# Mutations at a nanobody interface with an RlpA-like barrel

The site posed a mixed chemical problem: hydrophobic side chains on loops lay beside charged strand residues and backbone groups available for hydrogen bonding. A binder had to cover the former without burying the latter unpaired. The target was an RlpA-like double-psi beta-barrel domain-containing protein from Xylariomycetidae, and the binder was a 120-residue nanobody.

Target sequence: MVHFTSVALAMASAIGLAAANLSGDMTYYAPGLGSCGGTNSESDAIVALSYLQYNGANPCGKTIKITLNGKTTTAKVVDKCMGCAEDAIDVSPSVFEDLADLSVGRTVVDWEFTD

Starting nanobody: QVQLVESGGALVQPGGSLRLSCAASGFTFDNYEDSWYRQAPGKEREWVAAILSRNGATSYEDSVKGRFTISRDDARNTVYLQMNSLKPEDTAVYYCARRVYGPPGSYTYWGQGTQVTVSS

Co-folded model of the target and the binder:
Amino acid sequence: MVHFTSVALAMASAIGLAAANLSGDMTYYAPGLGSCGGTNSESDAIVALSYLQYNGANPCGKTIKITLNGKTTTAKVVDKCMGCAEDAIDVSPSVFEDLADLSVGRTVVDWEFTD
Amino acid sequence: QVQLVESGGALVQPGGSLRLSCAASGFTFDNYEDSWYRQAPGKEREWVAAILSRNGATSYEDSVKGRFTISRDDARNTVYLQMNSLKPEDTAVYYCARRVYGPPGSYTYWGQGTQVTVSS
Repeated sequence: MVHFTSVALAMASAIGLAAANLSGDMTYYAPGLGSCGGTNSESDAIVALSYLQYNGANPCGKTIKITLNGKTTTAKVVDKCMGCAEDAIDVSPSVFEDLADLSVGRTVVDWEFTD
Repeated sequence: QVQLVESGGALVQPGGSLRLSCAASGFTFDNYEDSWYRQAPGKEREWVAAILSRNGATSYEDSVKGRFTISRDDARNTVYLQMNSLKPEDTAVYYCARRVYGPPGSYTYWGQGTQVTVSS
């Protein structure tokens, strides 16, 4: 006798979660000319996303919200990081400093697009 | 001590081809990306293409996809930009850049540029 509980599959609930929370490493860099076509400084609230985030999409100019240990900040996408894993982000020093001391260098954060 | 030197810029006719080279020296570590940027007269410098040292992954600005190819020769520590089907709009000074991914932070180094002119 085999008892199988049907997996209640049809949870077509994947929709309203388009703004999915992502988790990845946060690092910082010295900004300058970005692949999105502008120039930025270390004090600007900006981020470079992985080149994998550009596949089939154009995140240039979009805003992300970044969360670490209950602290939050925001950054505008201005650049492409070839050396980033898909969900990793490379931020200006000012954005990093909103969340952690620069001496930390690299830490795991949650982030999501807000627009 | 580190240096990037572009070469190969020239005057070419529309529809022509050109290969740019960027020779790198003085760099000691292997986690970096090489990029080409360009600056047309009166415009801001813009990103064109990039290649990651570790796995050779490439990315291109939309207007050059299918026409330009970025590549590396690791033995010569040189990055190339093969430009085909050139258009007058491709006229610019082309700059090589290397972003070194270091903990903490990354840094970008620039070459001096090489002039490409596409004109009949």

All structures and binding effects described here were computed, and none was measured. Numbering runs sequentially along each chain, without an antibody scheme, and residues belong to the binder unless assigned to the target. Each mutant was built from and compared with the incumbent, the best design up to that point.

## CDR2 and CDR3 around target Met82

The first mutant combined A57V and Y101S. Ala57 had rested against target Tyr51, while Tyr101 lay on target Cys81 and Gly83 and hydrogen-bonded to the target backbone at Met82 and Gly83. The pair was predicted to be strongly detrimental to binding and was discarded. No reliable pose emerged, plausibly because serine could not span the distance that tyrosine had.

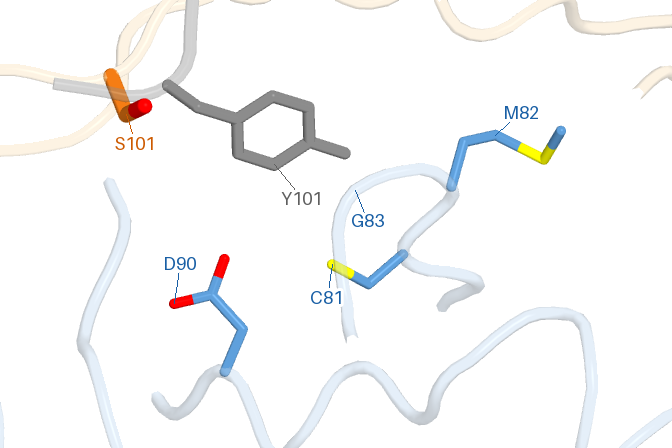
Y101S overlaid on the incumbent's pose, with the old side chain gray, the new one orange, and target Cys81, Met82, Gly83 and Asp90 blue. In every panel, a dashed line is a polar contact in that particular model; the discussion ignores those that don't recur across predictions.

A50Y and L52W enlarged two residues that touched target Met82, with Leu52 also reaching target Gly83. Predicted affinity went down sharply, and the starting design stayed. The mutant could not be placed with confidence; two added aromatic side chains may have crowded the methionine.

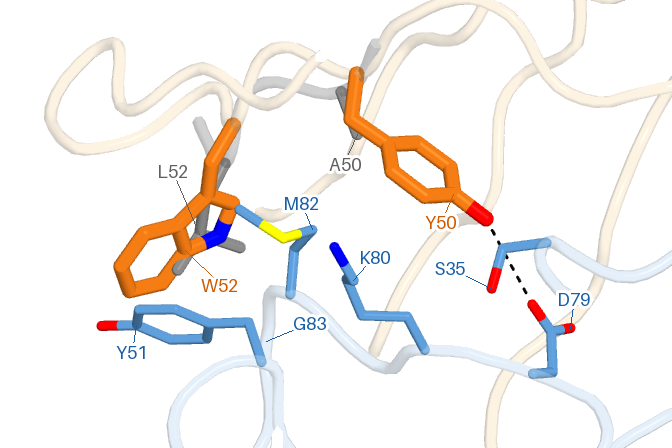
A50Y and L52W near target Tyr51, Lys80, Met82 and Gly83.

A50K and Y101Q replaced the alanine against target Met82 and the tyrosine along target residues 81–83. The computed outcome was a large loss of binding, and neither was kept. The pose was uncertain, but a charge beside methionine and the missing ring were both plausible costs.

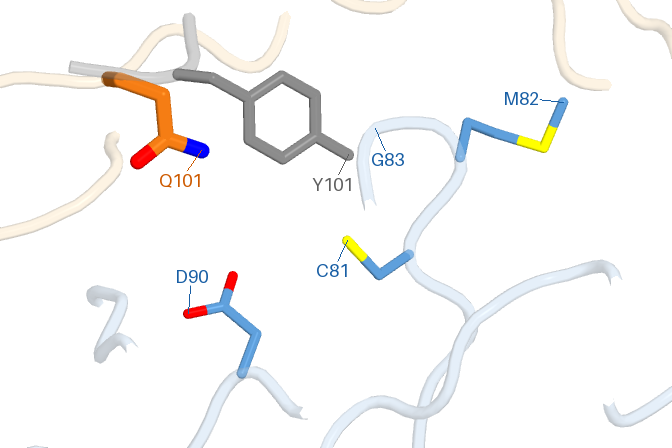
Y101Q overlaid on the incumbent's pose, with target Cys81, Met82, Gly83 and Asp90.

## The target Tyr28 strand and neighboring contacts

P103Y and S106F altered CDR3, where Pro103 had no persistent contact and Ser106 formed backbone hydrogen bonds with target Tyr28 and Ala30. Modelled affinity moved upward, and this mutant became the incumbent. Tyr103 lay against target Gly105, Phe106 met target Tyr29 and Asp90, and the binder's own Gly105 took over the backbone bond to target Tyr28. Added aromatic packing probably helped, although the two contributions could not be separated.

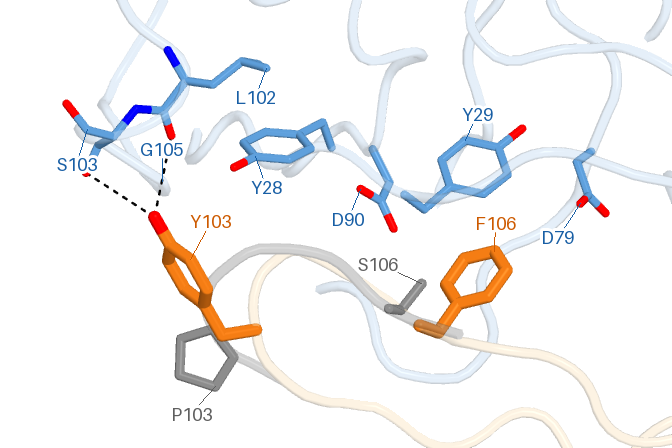
P103Y and S106F with target Tyr28, Tyr29, Asp90 and Gly105.

E33Y and F106N replaced that new phenylalanine along with Glu33, which touched target Met82 and hydrogen-bonded to its backbone. Predicted binding was weaker, so the incumbent stood. Tyr33 still touched target Met82 but bonded to the backbone of target Lys80. Asn106 made backbone bonds with target Tyr28 and Ala30, touched target Tyr29 and bonded to target Asp90. Losses elsewhere may have outweighed these gains: Arg99 and Tyr101 gave up bonds to the target backbone at Lys80 and Met82, respectively, and Leu52 left target Gly83.

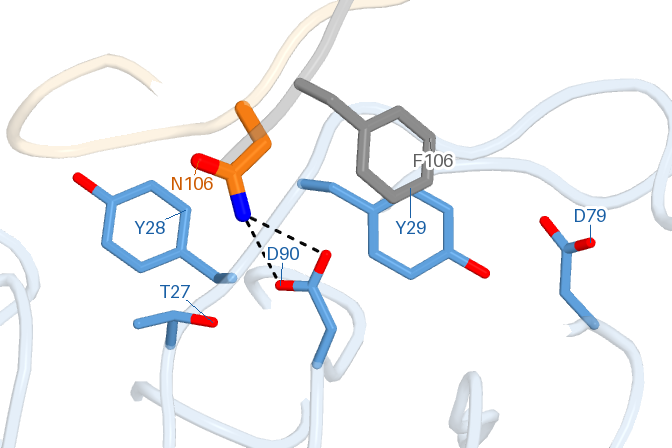
F106N with target Tyr28, Tyr29, Asp79 and Asp90.

## The CDR3 tip with CDR1 and CDR2

F29Y changed a residue with no lasting target contact, and Y101W enlarged the ring beside target Cys81 and Gly83. The complex was predicted to be much looser than the incumbent's, and the pair was dropped. No dependable pose was found. Tryptophan lacks the tyrosine hydroxyl and may have fitted poorly in this setting, though an effect of F29Y was not excluded.

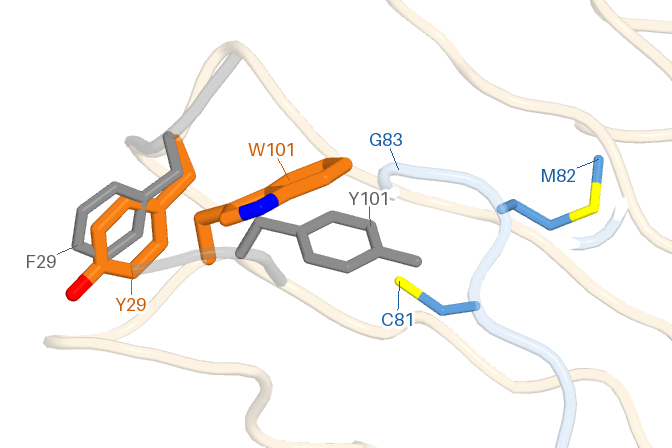
F29Y and Y101W with target Cys81, Met82 and Gly83.

T58M and P104D replaced a threonine that grazed target Met82 and a proline resting on target Tyr28. The pair was predicted to be roughly neutral for binding and was not adopted. Met58 remained peripheral, Asp104 touched target Gly105, and Tyr103 gained packing and a backbone hydrogen bond with target Arg106. Binder Gly105 lost its bond to target Tyr28, suggesting an even exchange.

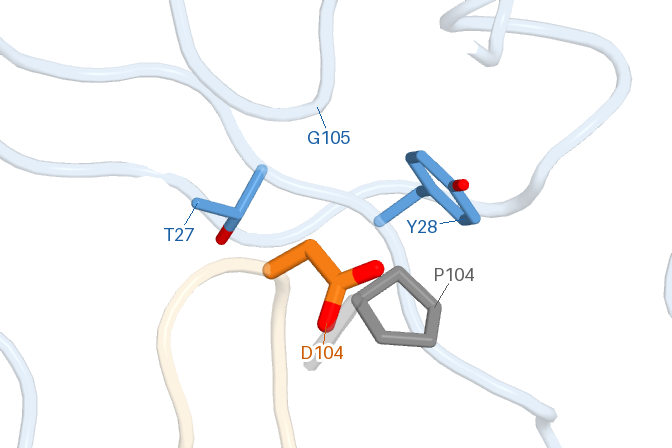
P104D with target Thr27, Tyr28 and Gly105.

L52E was paired with Y101W. Leu52 had covered target Met82 and Gly83, the residues whose backbone Tyr101 bonded. Computed affinity went up greatly, making this the incumbent. The pose shifted, and Trp101 settled against target Tyr29, Ala48, Asp79, Lys80, Cys81 and Asp90, while Glu52 retained the leucine's contacts. The Gly102 backbone bonded to target Asp90, and Pro104 reached target Tyr29. Tyr103 left target Gly105 and took over the backbone bond to target Tyr28.

The broad indole ring apparently filled a hollow among the target's strands. Because Y101W had fared badly alongside F29Y, its benefit seemed to depend on context. Glu52 may have favored the new pose, but its contacts did not show how.

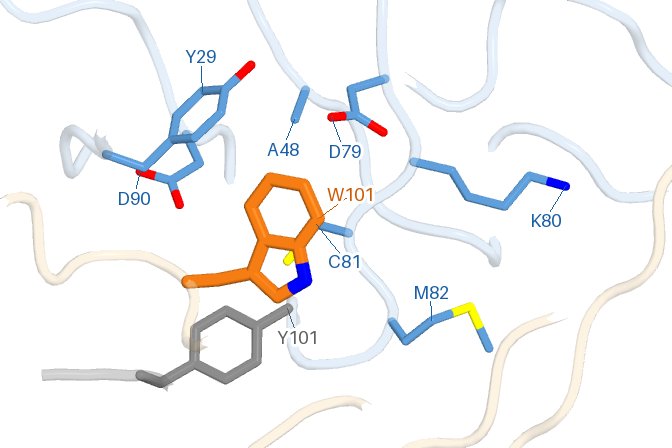
Y101W with the previous binder overlaid on the new pose, among target Tyr29, Ala48, Asp79, Lys80, Cys81 and Asp90.

T58V and P104L altered the marginal contact with target Met82 and the proline now lying on target Tyr28 and Tyr29. The predicted outcome was a large loss of binding, and both were discarded. No pose was trustworthy. Proline had been replaceable by aspartate earlier, so its rigidity may have mattered more in the rearranged loop.

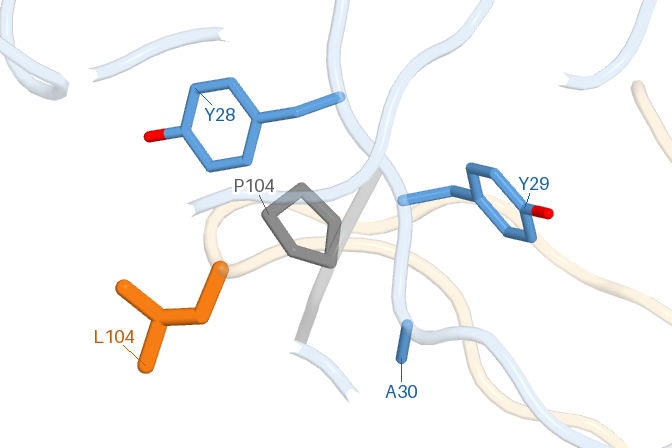
P104L overlaid on the incumbent's pose, with target Tyr28, Tyr29 and Ala30.

## CDR3 near target Asp79 and Asp90

W101F and Y103G shrank the tryptophan in the hollow and the tyrosine whose backbone paired with target Tyr28. Modelled affinity moved steeply downward, leaving the incumbent in place. Neither new residue held a stable contact, Gly102 lost target Asp90, and Pro104 lost both target tyrosines. A smaller ring and a more flexible backbone probably released the loop tip.

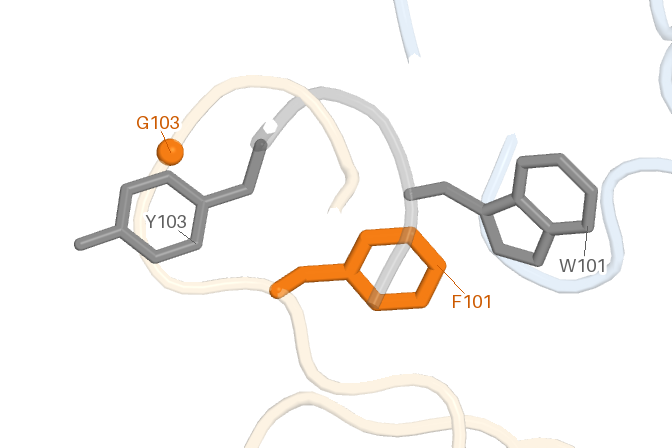
W101F and Y103G, with the incumbent overlaid on the mutant's pose.

R99N and G102H replaced the arginine salt-bridged to target Asp79 and the glycine bonded to target Asp90. Binding was predicted to be far weaker, and the mutant was set aside. Its placement was unresolved, but asparagine could not supply the charge, and histidine may have obstructed the close backbone approach.

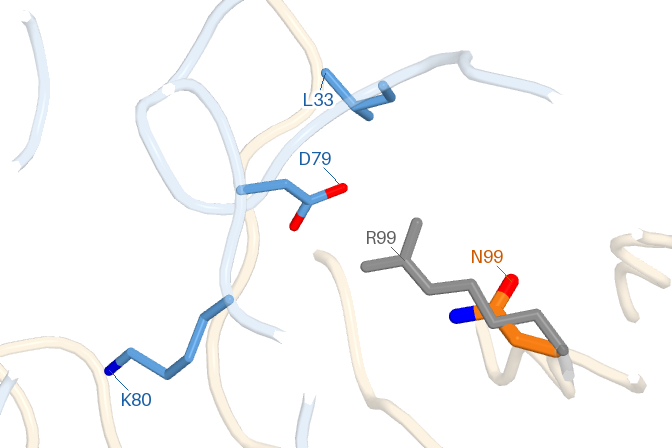
R99N overlaid on the incumbent's pose, with target Leu33, Asp79 and Lys80.

## The target Tyr51 edge and the central hollow

A57Y and S59Q enlarged the alanine against target Tyr51 and the serine that bonded to target Lys80 and touched target Met82. The complex was expected to be far looser than the incumbent's, and neither mutation was retained. No convincing pose remained; this face of CDR2 may have lacked room for longer side chains.

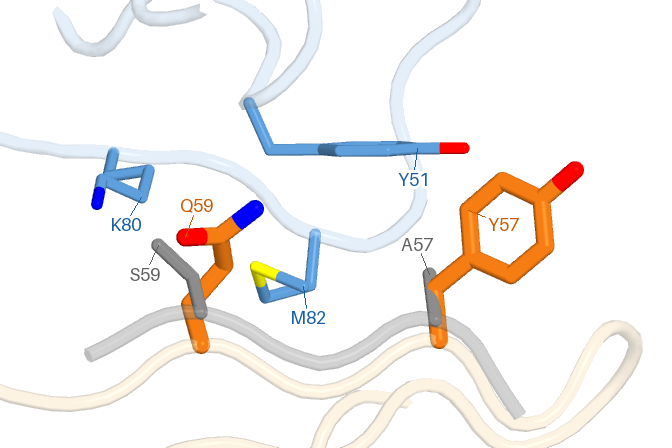
A57Y and S59Q with target Tyr51, Lys80 and Met82.

N55Y and W101H changed an asparagine that only brushed target Tyr51 and Met82, together with the tryptophan in the hollow. The pair was computed to be highly detrimental and was rejected. The binding geometry was undetermined, although the smaller, more polar histidine probably could not reproduce the indole's packing.

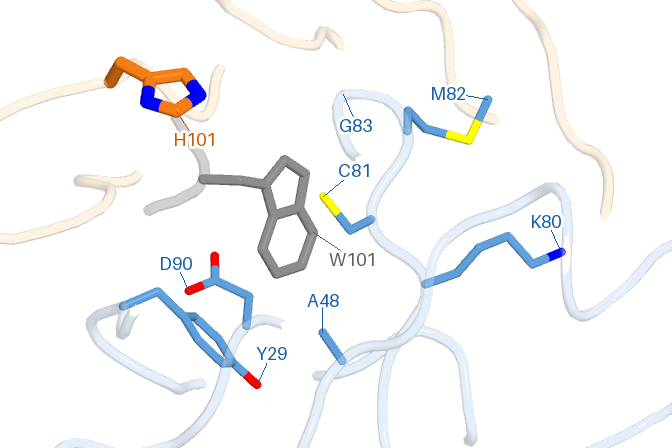
W101H overlaid on the incumbent's pose, with target Tyr29, Ala48, Cys81 and Asp90.

W101Y and Y103G restored the original residue in place of the tryptophan and again stripped the side chain from the backbone partner of target Tyr28. Predicted affinity went down markedly, and the incumbent held. Tyr101 touched and bonded to target Gly83, leaving the hollow. Gly102, Pro104 and Tyr107 lost target Asp90, Tyr29 and Ala30, respectively, while Ser59 gained packing on target Lys80 and Phe106 on target Tyr29. Glu52 thus appeared insufficient to hold the loop's arrangement alone.

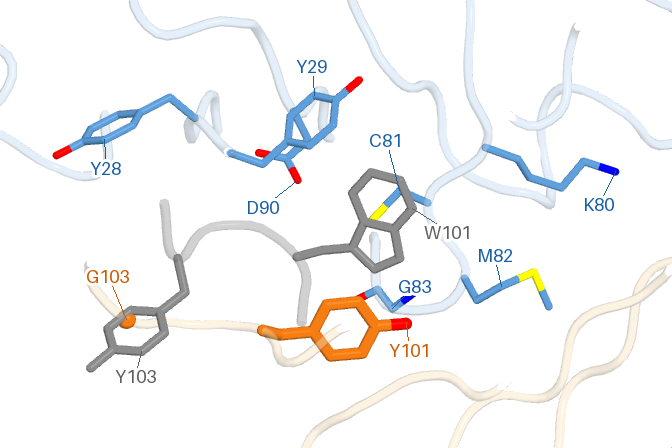
W101Y and Y103G with target Tyr28, Tyr29, Gly83 and Asp90.

A50L and W101V added bulk to the alanine against target Met82 and removed it from the hollow. The modelled outcome was a severe loss of binding, and the pair was dropped. With no credible pose to inspect, crowding at position 50 and an unfilled space at 101 both remained possible causes.

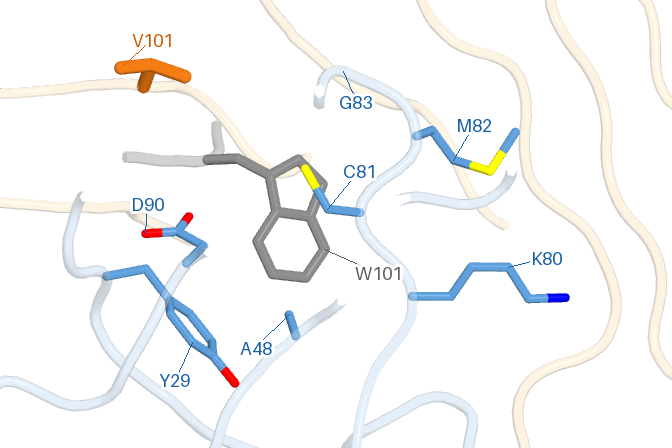
W101V overlaid on the incumbent's pose, with target Tyr29, Ala48, Cys81 and Asp90.

W101E and P104F replaced the tryptophan touching target Asp79 and Asp90 and the proline on target Tyr28 and Tyr29. Predicted affinity moved far downward, and the incumbent remained. The mutant had no well-defined pose. Glutamate may have been repelled by the aspartates, and phenylalanine may have distorted the turn.

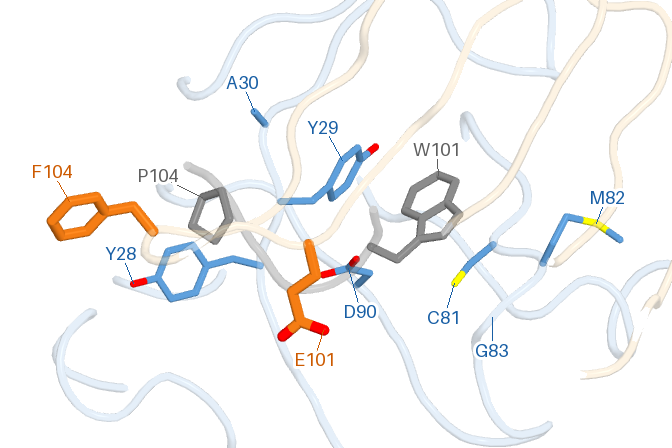
W101E and P104F overlaid on the incumbent's pose, with target Tyr28, Tyr29, Cys81 and Asp90.

## The whole interface

The best design carried L52E, Y101W, P103Y and S106F. It was predicted to bind far better than the starting nanobody, and its interface was modelled with confidence.

Final nanobody: QVQLVESGGALVQPGGSLRLSCAASGFTFDNYEDSWYRQAPGKEREWVAAIESRNGATSYEDSVKGRFTISRDDARNTVYLQMNSLKPEDTAVYYCARRVWGYPGFYTYWGQGTQVTVSS

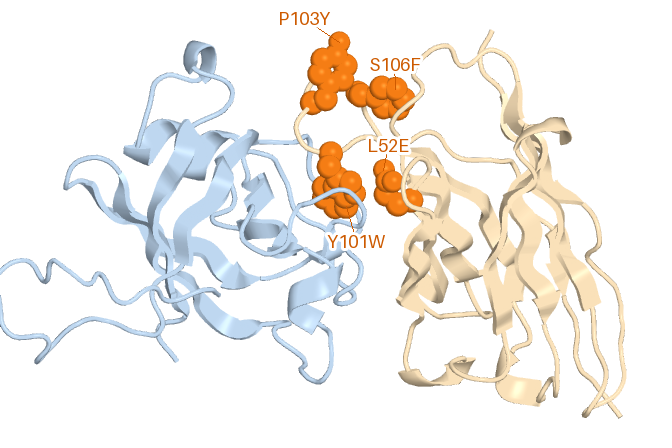
The final complex, with the target pale blue, the binder pale orange and the mutated side chains as orange spheres.

The predictions favored tryptophan at 101, in combination with Glu52, reaching among target Tyr29, Ala48, Cys81 and Asp90. Around it they favored a positive Arg99 against target Asp79, a compact Gly102 beside target Asp90, and Tyr103 and Pro104 along target Tyr28. Phe106 arrived in a beneficial pair but held no steady contact in the final model.

Target Met82 was enclosed by Glu33, Ala50, Glu52 and Ser59, with Glu33 bonding to its backbone and Ser59 to target Lys80. Ala57 met target Tyr51, and Tyr107 touched target Ala30 and bonded to target Glu42. In the framework, Tyr37 and Arg45 covered target Leu33, and Trp47 covered target Ser35.

The predictions disfavored bulk at positions 50, 57 and 59, smaller or acidic residues at 101, and replacement of Arg99 or residues 102–104 once the tryptophan was seated. Because every mutation was tested in a pair, these preferences were inferences about combinations, and a substitution that failed with one partner could succeed with another.